# Designing an antibody Fv against a glutaredoxin family protein

How can an antibody hold a surface that is partly polar and partly greasy? This site, on a glutaredoxin family protein from *Jeotgalibaca porci*, presents a loop with a lysine and neighboring asparagines, then a helix that exposes glycine, proline and methionine. A binder must replace the hydrogen bonds that the polar groups make with water while also covering the nonpolar surface.

Target sequence: MTPIIYSKNNCGPCNMLKLALREEGIAYEERNISTSEAFLNELMELGYQSVPIVLVDGKVVANGFEPWKVKEAMQHG

Starting design: VH: QVQLQQSGAELMKPGASVKISCKATGYTFTDDDMEWVKQRPGHGLEWIGEINPELGVPHYNEKFKGKATFTADKSSNTAYMQLSSLTSEDSAVYYCARSVSSDLIIIDYWGQGTSVTVSS VL: DIKMTQSPSSMYASLGERVTITCKASQDIYGFLNWFQQKPGKSPKTLIYRASYLEDGVPSRFSGSGSGQDYSLTISSLEYEDMGIYYCLQVFETPFTFGSGTKLEIK

Computed backbone of the complex, before any changes:
Amino acid sequence: MTPIIYSKNNCGPCNMLKLALREEGIAYEERNISTSEAFLNELMELGYQSVPIVLVDGKVVANGFEPWKVKEAMQHG
Amino acid sequence: QVQLQQSGAELMKPGASVKISCKATGYTFTDDDMEWVKQRPGHGLEWIGEINPELGVPHYNEKFKGKATFTADKSSNTAYMQLSSLTSEDSAVYYCARSVSSDLIIIDYWGQGTSVTVSS
Amino acid sequence: DIKMTQSPSSMYASLGERVTITCKASQDIYGFLNWFQQKPGKSPKTLIYRASYLEDGVPSRFSGSGSGQDYSLTISSLEYEDMGIYYCLQVFETPFTFGSGTKLEIK
Repeated sequence: MTPIIYSKNNCGPCNMLKLALREEGIAYEERNISTSEAFLNELMELGYQSVPIVLVDGKVVANGFEPWKVKEAMQHG
Repeated sequence: QVQLQQSGAELMKPGASVKISCKATGYTFTDDDMEWVKQRPGHGLEWIGEINPELGVPHYNEKFKGKATFTADKSSNTAYMQLSSLTSEDSAVYYCARSVSSDLIIIDYWGQGTSVTVSS
Repeated sequence: DIKMTQSPSSMYASLGERVTITCKASQDIYGFLNWFQQKPGKSPKTLIYRASYLEDGVPSRFSGSGSGQDYSLTISSLEYEDMGIYYCLQVFETPFTFGSGTKLEIK
């Protein structure tokens, strides 16, 4: 299972989350809402207006800089 | 060469509205965000907010919600800030500035500034 | 909001002197800090990004350092053209917030 990170331009917490996951060897898919209307609409349909937001298996597991929650979800589901 | 050309100085009456333009040349307008900054003598610099020109989605400093409104026109490569219900507190120099879309988050080019003076 | 405490508010220094200006953030900003110089009547000019990287065209006498909450800008040998006001700006989290500025004058 590959985490999906919703991010945007000029987002320090997004950048730190991506760094933390890369340092743990966790591959992820990034969906940048700054330049994709489709990704922005996906985030809004999930009920969020701020980033980062992380999905694992279609479920929101982290809101903000919470890499430990992503790691927990990758271990169990 | 990146350039941000702002509209000229404005002398305004209290209660009026003003719209400041910022025309971008020398880069792809929709690739980067546009920042807006207020400078009053003795009050330093304040970040008003930013807009992503691709989708036209603004983000405001809470302090300026209801005061400032951002728009962007992709066809003319121009960002706009409107200030409403002007008071003497709005007398300032206003800058647009480009922030480079990167992990580094760099504000690298600034407009020349637009002076707004609100008469009493 | 992240508060940036900049010091000193003003200073006098001699040509050739080493000058250090500091900014302290109210929380960790992970090096997401820009430094600007503003000369009288001019718009700000970016000197340093990501706390320590020198912007193109900026003289090598300028350097930035720091981590966590504590950051500094150093001019190794002051030149006459370095007079002006210096600002830090945290860009970690919105609202982005500036330090109050440091006015640098040459005696």

Binder residues are marked VH or VL and numbered sequentially along each chain, rather than by an antibody numbering scheme. All structures are computed, and the effect of each substitution is inferred from those predictions, not measured. Each trial modifies the current lead, the best design so far, and is compared with it.

## Trial 1

What does N to D at VH position 52, in CDR-H2, do?

Predicted binding is reduced. VH N52 rests against target S34, whereas the aspartate variant has no reliable modelled placement. The side chains are similar in shape, so the added charge or the missing amide hydrogen bond donor may be responsible. The starting design remains the current lead.

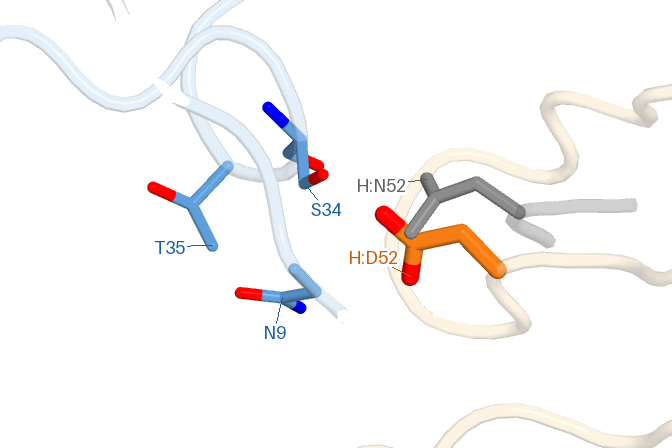
N to D at VH position 52 near target N9, S34 and T35, with the old side chain gray, the new one orange and target residues blue. Dashes in these pictures mark polar contacts in a single prediction; the discussion ignores those that don't recur across predictions.

## Trial 2

What happens with I to S at VH position 105 together with F to Q at VL position 96?

The pair reduces predicted binding. In these CDR3 loops, VH I105 lies against target N10 and C11, and VL F96 also touches N10. The variant's position on the target is uncertain. Polar replacements may remove useful nonpolar cover around the asparagine, though their separate effects are unknown. Neither is kept.

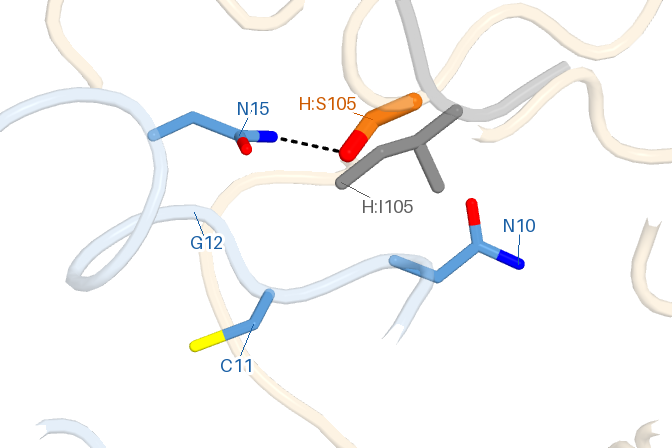
I to S at VH position 105, with target N10, C11, G12 and N15.

## Trial 3

How does F to I at VL position 96 fare alone?

Predicted binding is reduced, and phenylalanine stays. Its ring sits against target N10, but with isoleucine no dependable arrangement emerges. Being hydrophobic is apparently not enough: a flat ring may cover the asparagine in a way that a shorter, branched chain cannot.

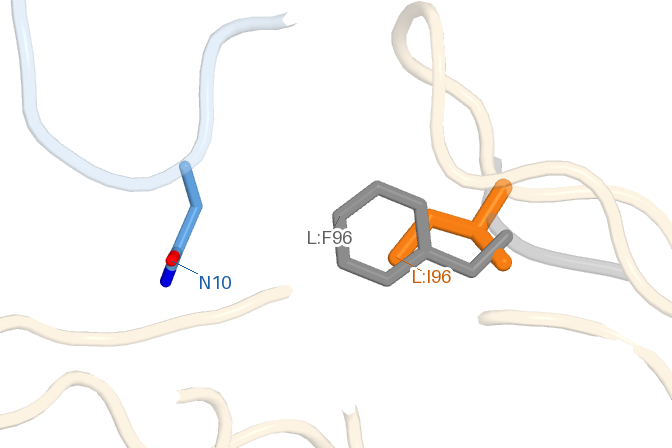
F to I at VL position 96, with target N10.

## Trial 4

What follows from S to G at VH position 99, in CDR-H3?

This substitution reduces predicted binding and is dropped. VH S99 hydrogen bonds to target N10, while the glycine variant cannot be placed with confidence. Glycine has no hydroxyl and makes the backbone more flexible, and either could contribute.

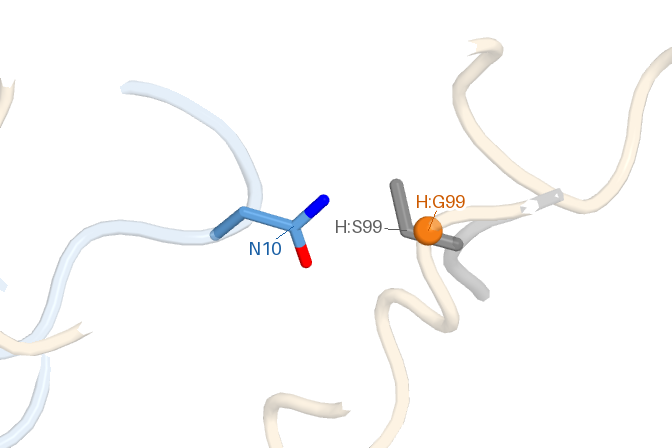
S to G at VH position 99, with target N10.

## Trial 5

What comes of pairing D to G at VH position 31 with E to F at VH position 50?

Predicted binding is reduced, so both are discarded. VH D31, in CDR-H1, has no consistent target contact. VH E50, in CDR-H2, forms a salt bridge with target K8 and a hydrogen bond to N10, and phenylalanine can make neither. That is the likelier cause, but the variant's geometry is unresolved and the glycine may also matter.

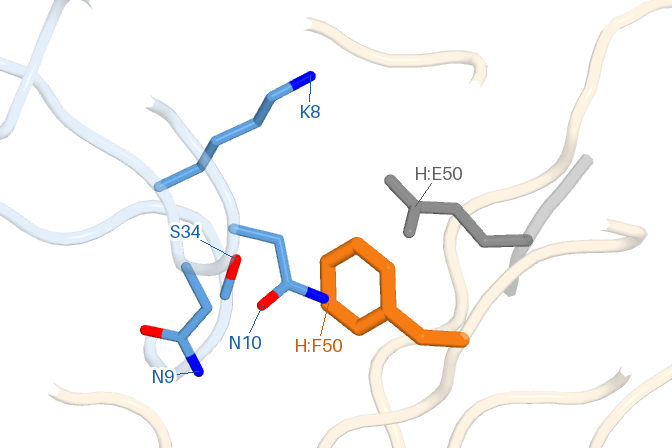
E to F at VH position 50, with target K8, N9, N10 and S34.

## Trial 6

How does the design respond to E to Y at VH position 50 plus L to Y at VH position 55?

Predicted binding is sharply reduced, and no trustworthy complex is modelled. Tyrosine can hydrogen bond, but it lacks the charge that VH E50 offers target K8. VH L55 leans on target S36 and E37, where a larger ring might crowd the interface. The loss cannot be assigned to either substitution, and both are rejected.

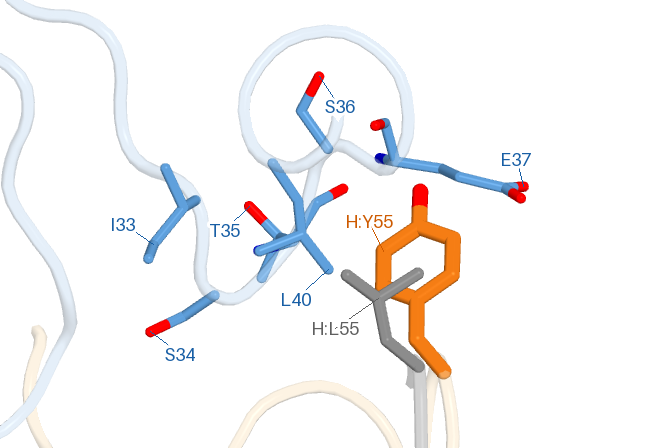
L to Y at VH position 55, laid onto the earlier design's pose, with target I33 through E37 and L40.

## Trial 7

What is the effect of E to T at VH position 35 combined with I to Y at VH position 105?

Together they reduce predicted binding and leave the docking uncertain. VH E35, in CDR-H1, hydrogen bonds to target N10, which threonine may be too short to reach. Tyrosine may also be too bulky for the space VH I105 fills beside target N10 and C11. Neither is carried forward.

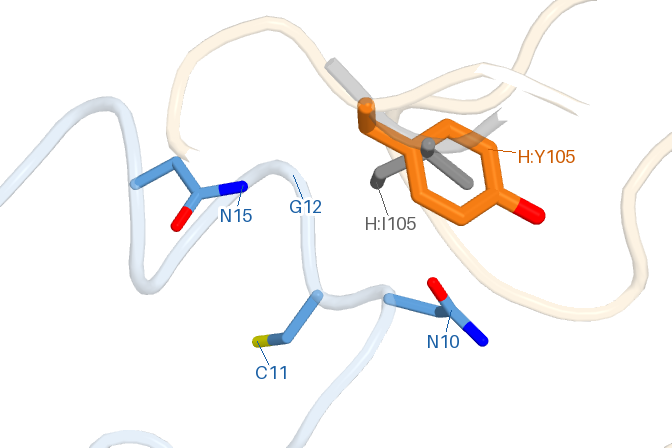
I to Y at VH position 105, with target N10, C11, G12 and N15.

## Trial 8

What about V to I at VH position 100, in CDR-H3?

Predicted binding is essentially unchanged. Both side chains only graze target N10, so the extra carbon seems to find little to interact with. The current lead keeps valine.

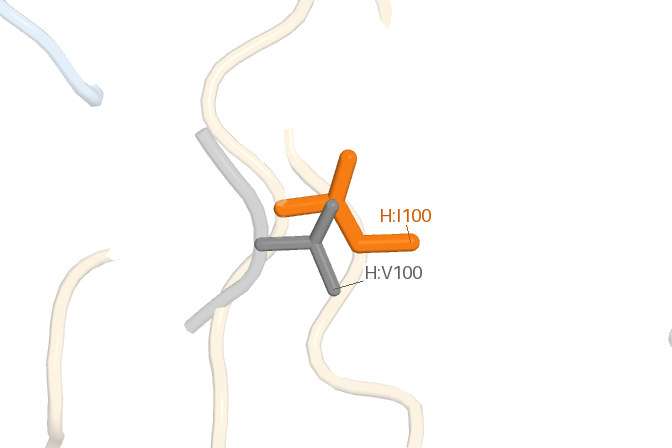
V to I at VH position 100, with no target residue close enough to be drawn.

## Trial 9

What does S to Q at VH position 99 bring?

It reduces predicted binding, and serine is retained. Glutamine could in principle replace serine's hydrogen bond to target N10, but the variant gives no convincing pose. Since glycine also does worse, this position seems to suit a side chain that is both polar and short.

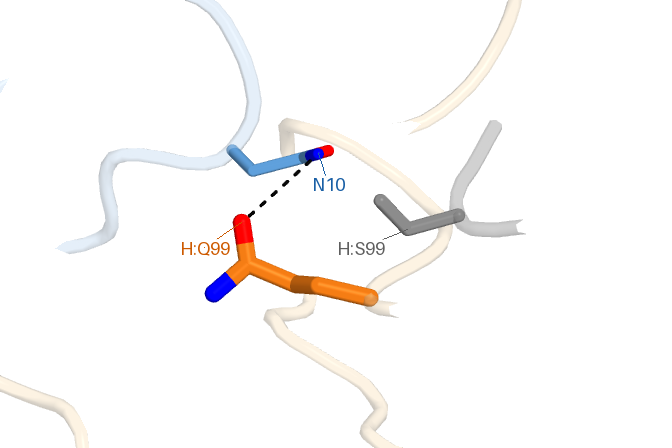
S to Q at VH position 99, with target N10.

## Trial 10

How does H to Y at VH position 59, in CDR-H2, turn out?

Predicted binding is improved, and this variant becomes the current lead. Both rings lie against target K8, so the contact partner alone does not explain the gain. The larger tyrosine may cover more of lysine's hydrocarbon stem, complementing the salt bridge from VH E50 at its tip.

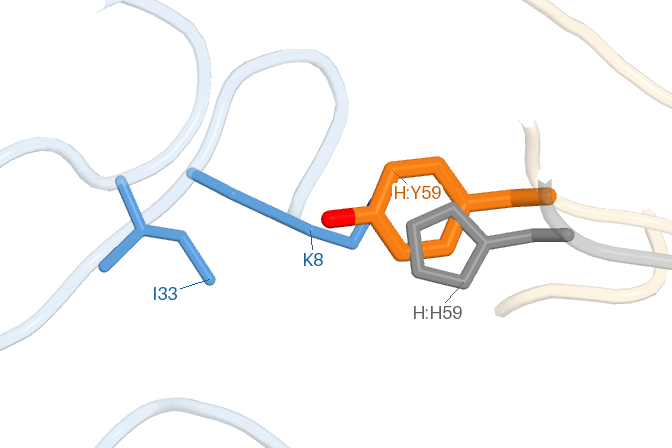
H to Y at VH position 59, with target K8 and I33.

## Trial 11

What results from D to E at VH position 33 alongside F to Y at VL position 32?

These CDR1 substitutions improve predicted binding, and both join the current lead. VH D33 hydrogen bonds to target N9 and N10; the longer glutamate gives up N10 but keeps the bond to N9 and nestles against it. VL Y32 preserves phenylalanine's packing on target G12 and M16 and adds a hydrogen bond to N15. Its hydroxyl suits a nonpolar patch with a polar rim, although the credit cannot be divided between the substitutions.

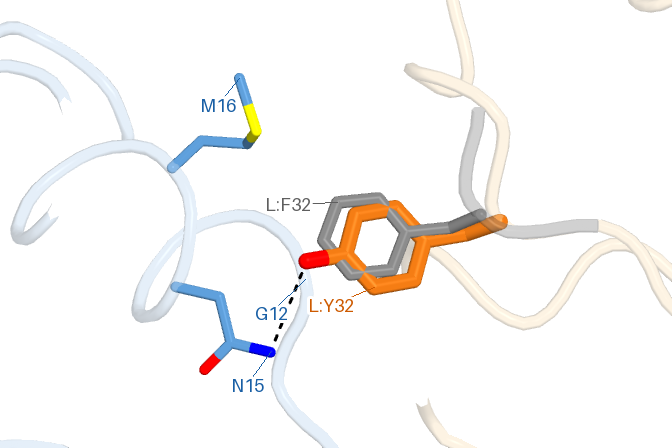
F to Y at VL position 32, with target G12, N15 and M16.

## Trial 12

What happens on reverting Y to H at VH position 59?

Predicted binding is reduced. Tyrosine sits firmly against target K8, whereas histidine now only brushes it. This supports the idea that fuller coverage of the lysine helps, and tyrosine stays.

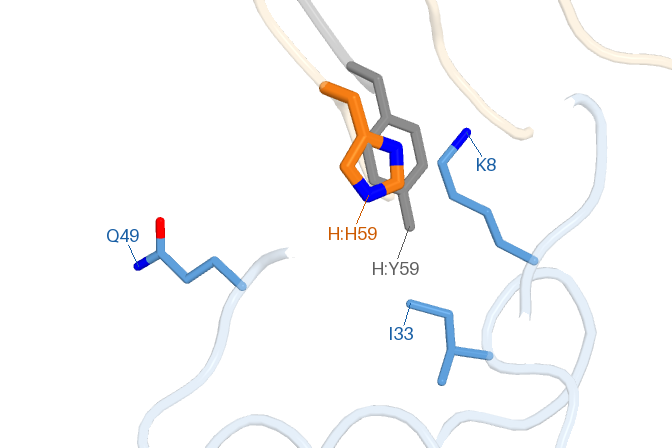
Y to H at VH position 59, with target K8, I33 and Q49.

## Trial 13

How do I to A at VH position 105 and Y to F at VL position 30 fare together?

With this pair, predicted binding is reduced. Alanine still touches target N10 but no longer reaches C11. In CDR-L1, phenylalanine keeps tyrosine's contact with target M16. The lost cysteine contact is a plausible cause, though the missing hydroxyl could also count. Neither substitution is adopted.

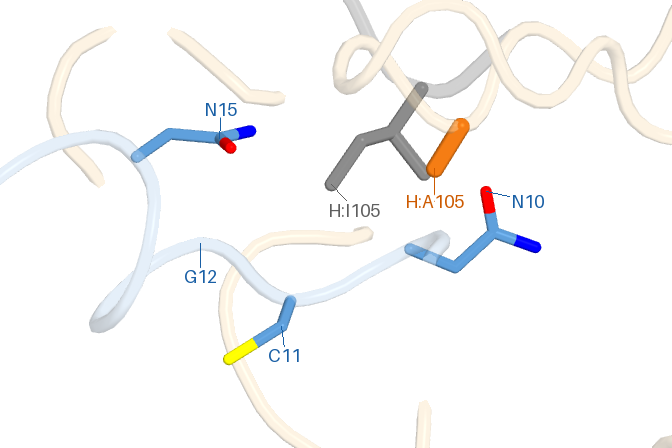
I to A at VH position 105, with target N10, C11, G12 and N15.

## Trial 14

What does E to Y at VH position 35 do?

Predicted binding is reduced, so glutamate remains. Its hydrogen bond to target N10 gives way to a glancing contact. Elsewhere, VH S102 gains a backbone hydrogen bond to target N15, but VH L55 loses its packing on S34 and VH S101 its packing on N9. Like threonine earlier, tyrosine seems a poor stand-in for a carboxylate that reaches N10.

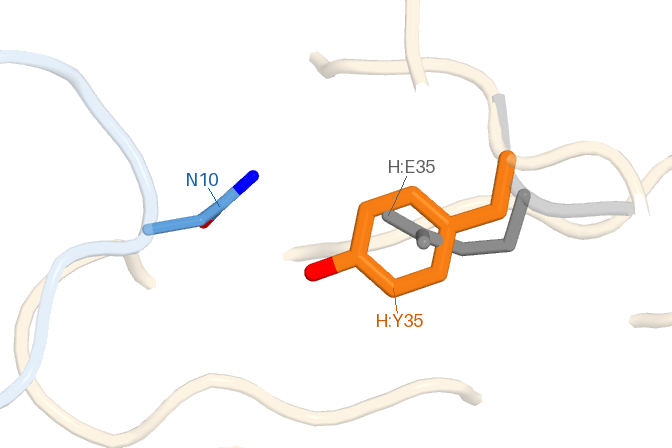
E to Y at VH position 35, with target N10.

## Trial 15

What follows from Y to N at VL position 53 with F to Y at VL position 92?

The combination improves predicted binding and is kept. Position 53, in CDR-L2, has no stable target contact with either residue. In CDR-L3, VL Y92 retains the backbone-to-backbone hydrogen bond with target G12 and the packing on G12 and P13, but loses phenylalanine's contact with M16. These contacts do not explain the gain, and neither substitution is tested alone.

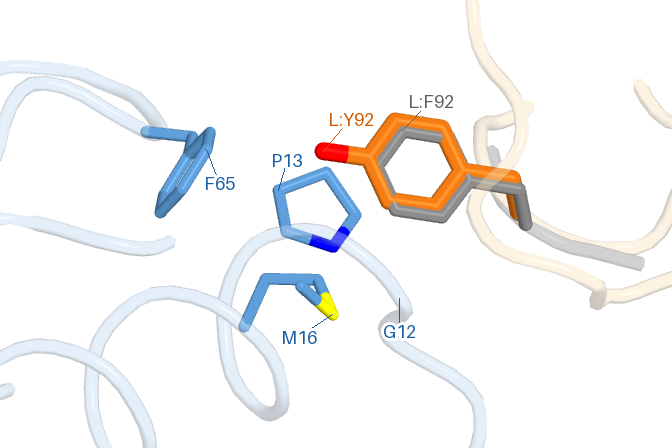
F to Y at VL position 92, with target G12, P13, M16 and F65.

## The resulting design

The best design overall comes from trial 15. It carries the new residues E33 and Y59 in VH, and Y32, N53 and Y92 in VL. Its interface is confidently modelled, and predicted binding is greatly improved over the start.

Final design: VH: QVQLQQSGAELMKPGASVKISCKATGYTFTDDEMEWVKQRPGHGLEWIGEINPELGVPYYNEKFKGKATFTADKSSNTAYMQLSSLTSEDSAVYYCARSVSSDLIIIDYWGQGTSVTVSS VL: DIKMTQSPSSMYASLGERVTITCKASQDIYGYLNWFQQKPGKSPKTLIYRASNLEDGVPSRFSGSGSGQDYSLTISSLEYEDMGIYYCLQVYETPFTFGSGTKLEIK

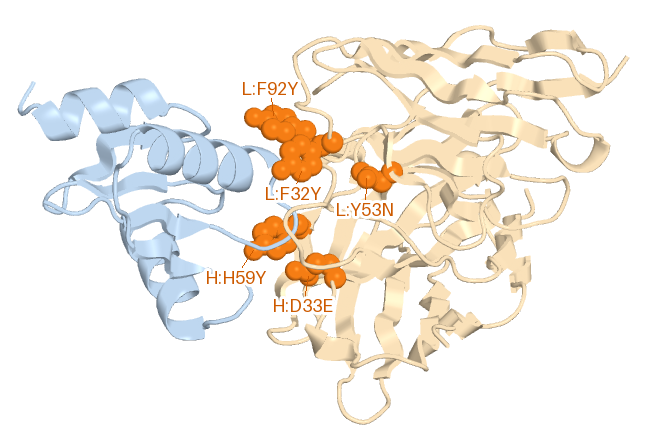
The whole final complex, with the target pale blue, the binder pale orange and side chains that differ from the start as orange spheres.

## What this target wants from a binder

The predictions favor a closely fitted pocket for target N10, with hydrogen bonds from the carboxylates of VH E35 and E50 and from the small VH S99. Medium-sized, nonpolar VH I105 covers target N10 and C11, and VL position 96 prefers phenylalanine to isoleucine. Nearby, target N9 takes hydrogen bonds from VH E33 and S101, while K8 suits the charge of VH E50 and the ring of VH Y59. Neutral VH N52 bonds to the backbone of target S34, with VH L55 packed alongside.

Over the helix, the favored design uses aromatic rings: VL Y92 on target G12 and P13, VL Y30 on M16 and F65, and VL Y32 on G12 and M16 with a hydrogen bond to N15.

The predictions argue against aspartate at VH position 52, shrinking or lengthening VH S99, and tyrosine in place of VH E35. Replacing VH E50 or I105 also looks unfavorable, although those positions change only in paired substitutions.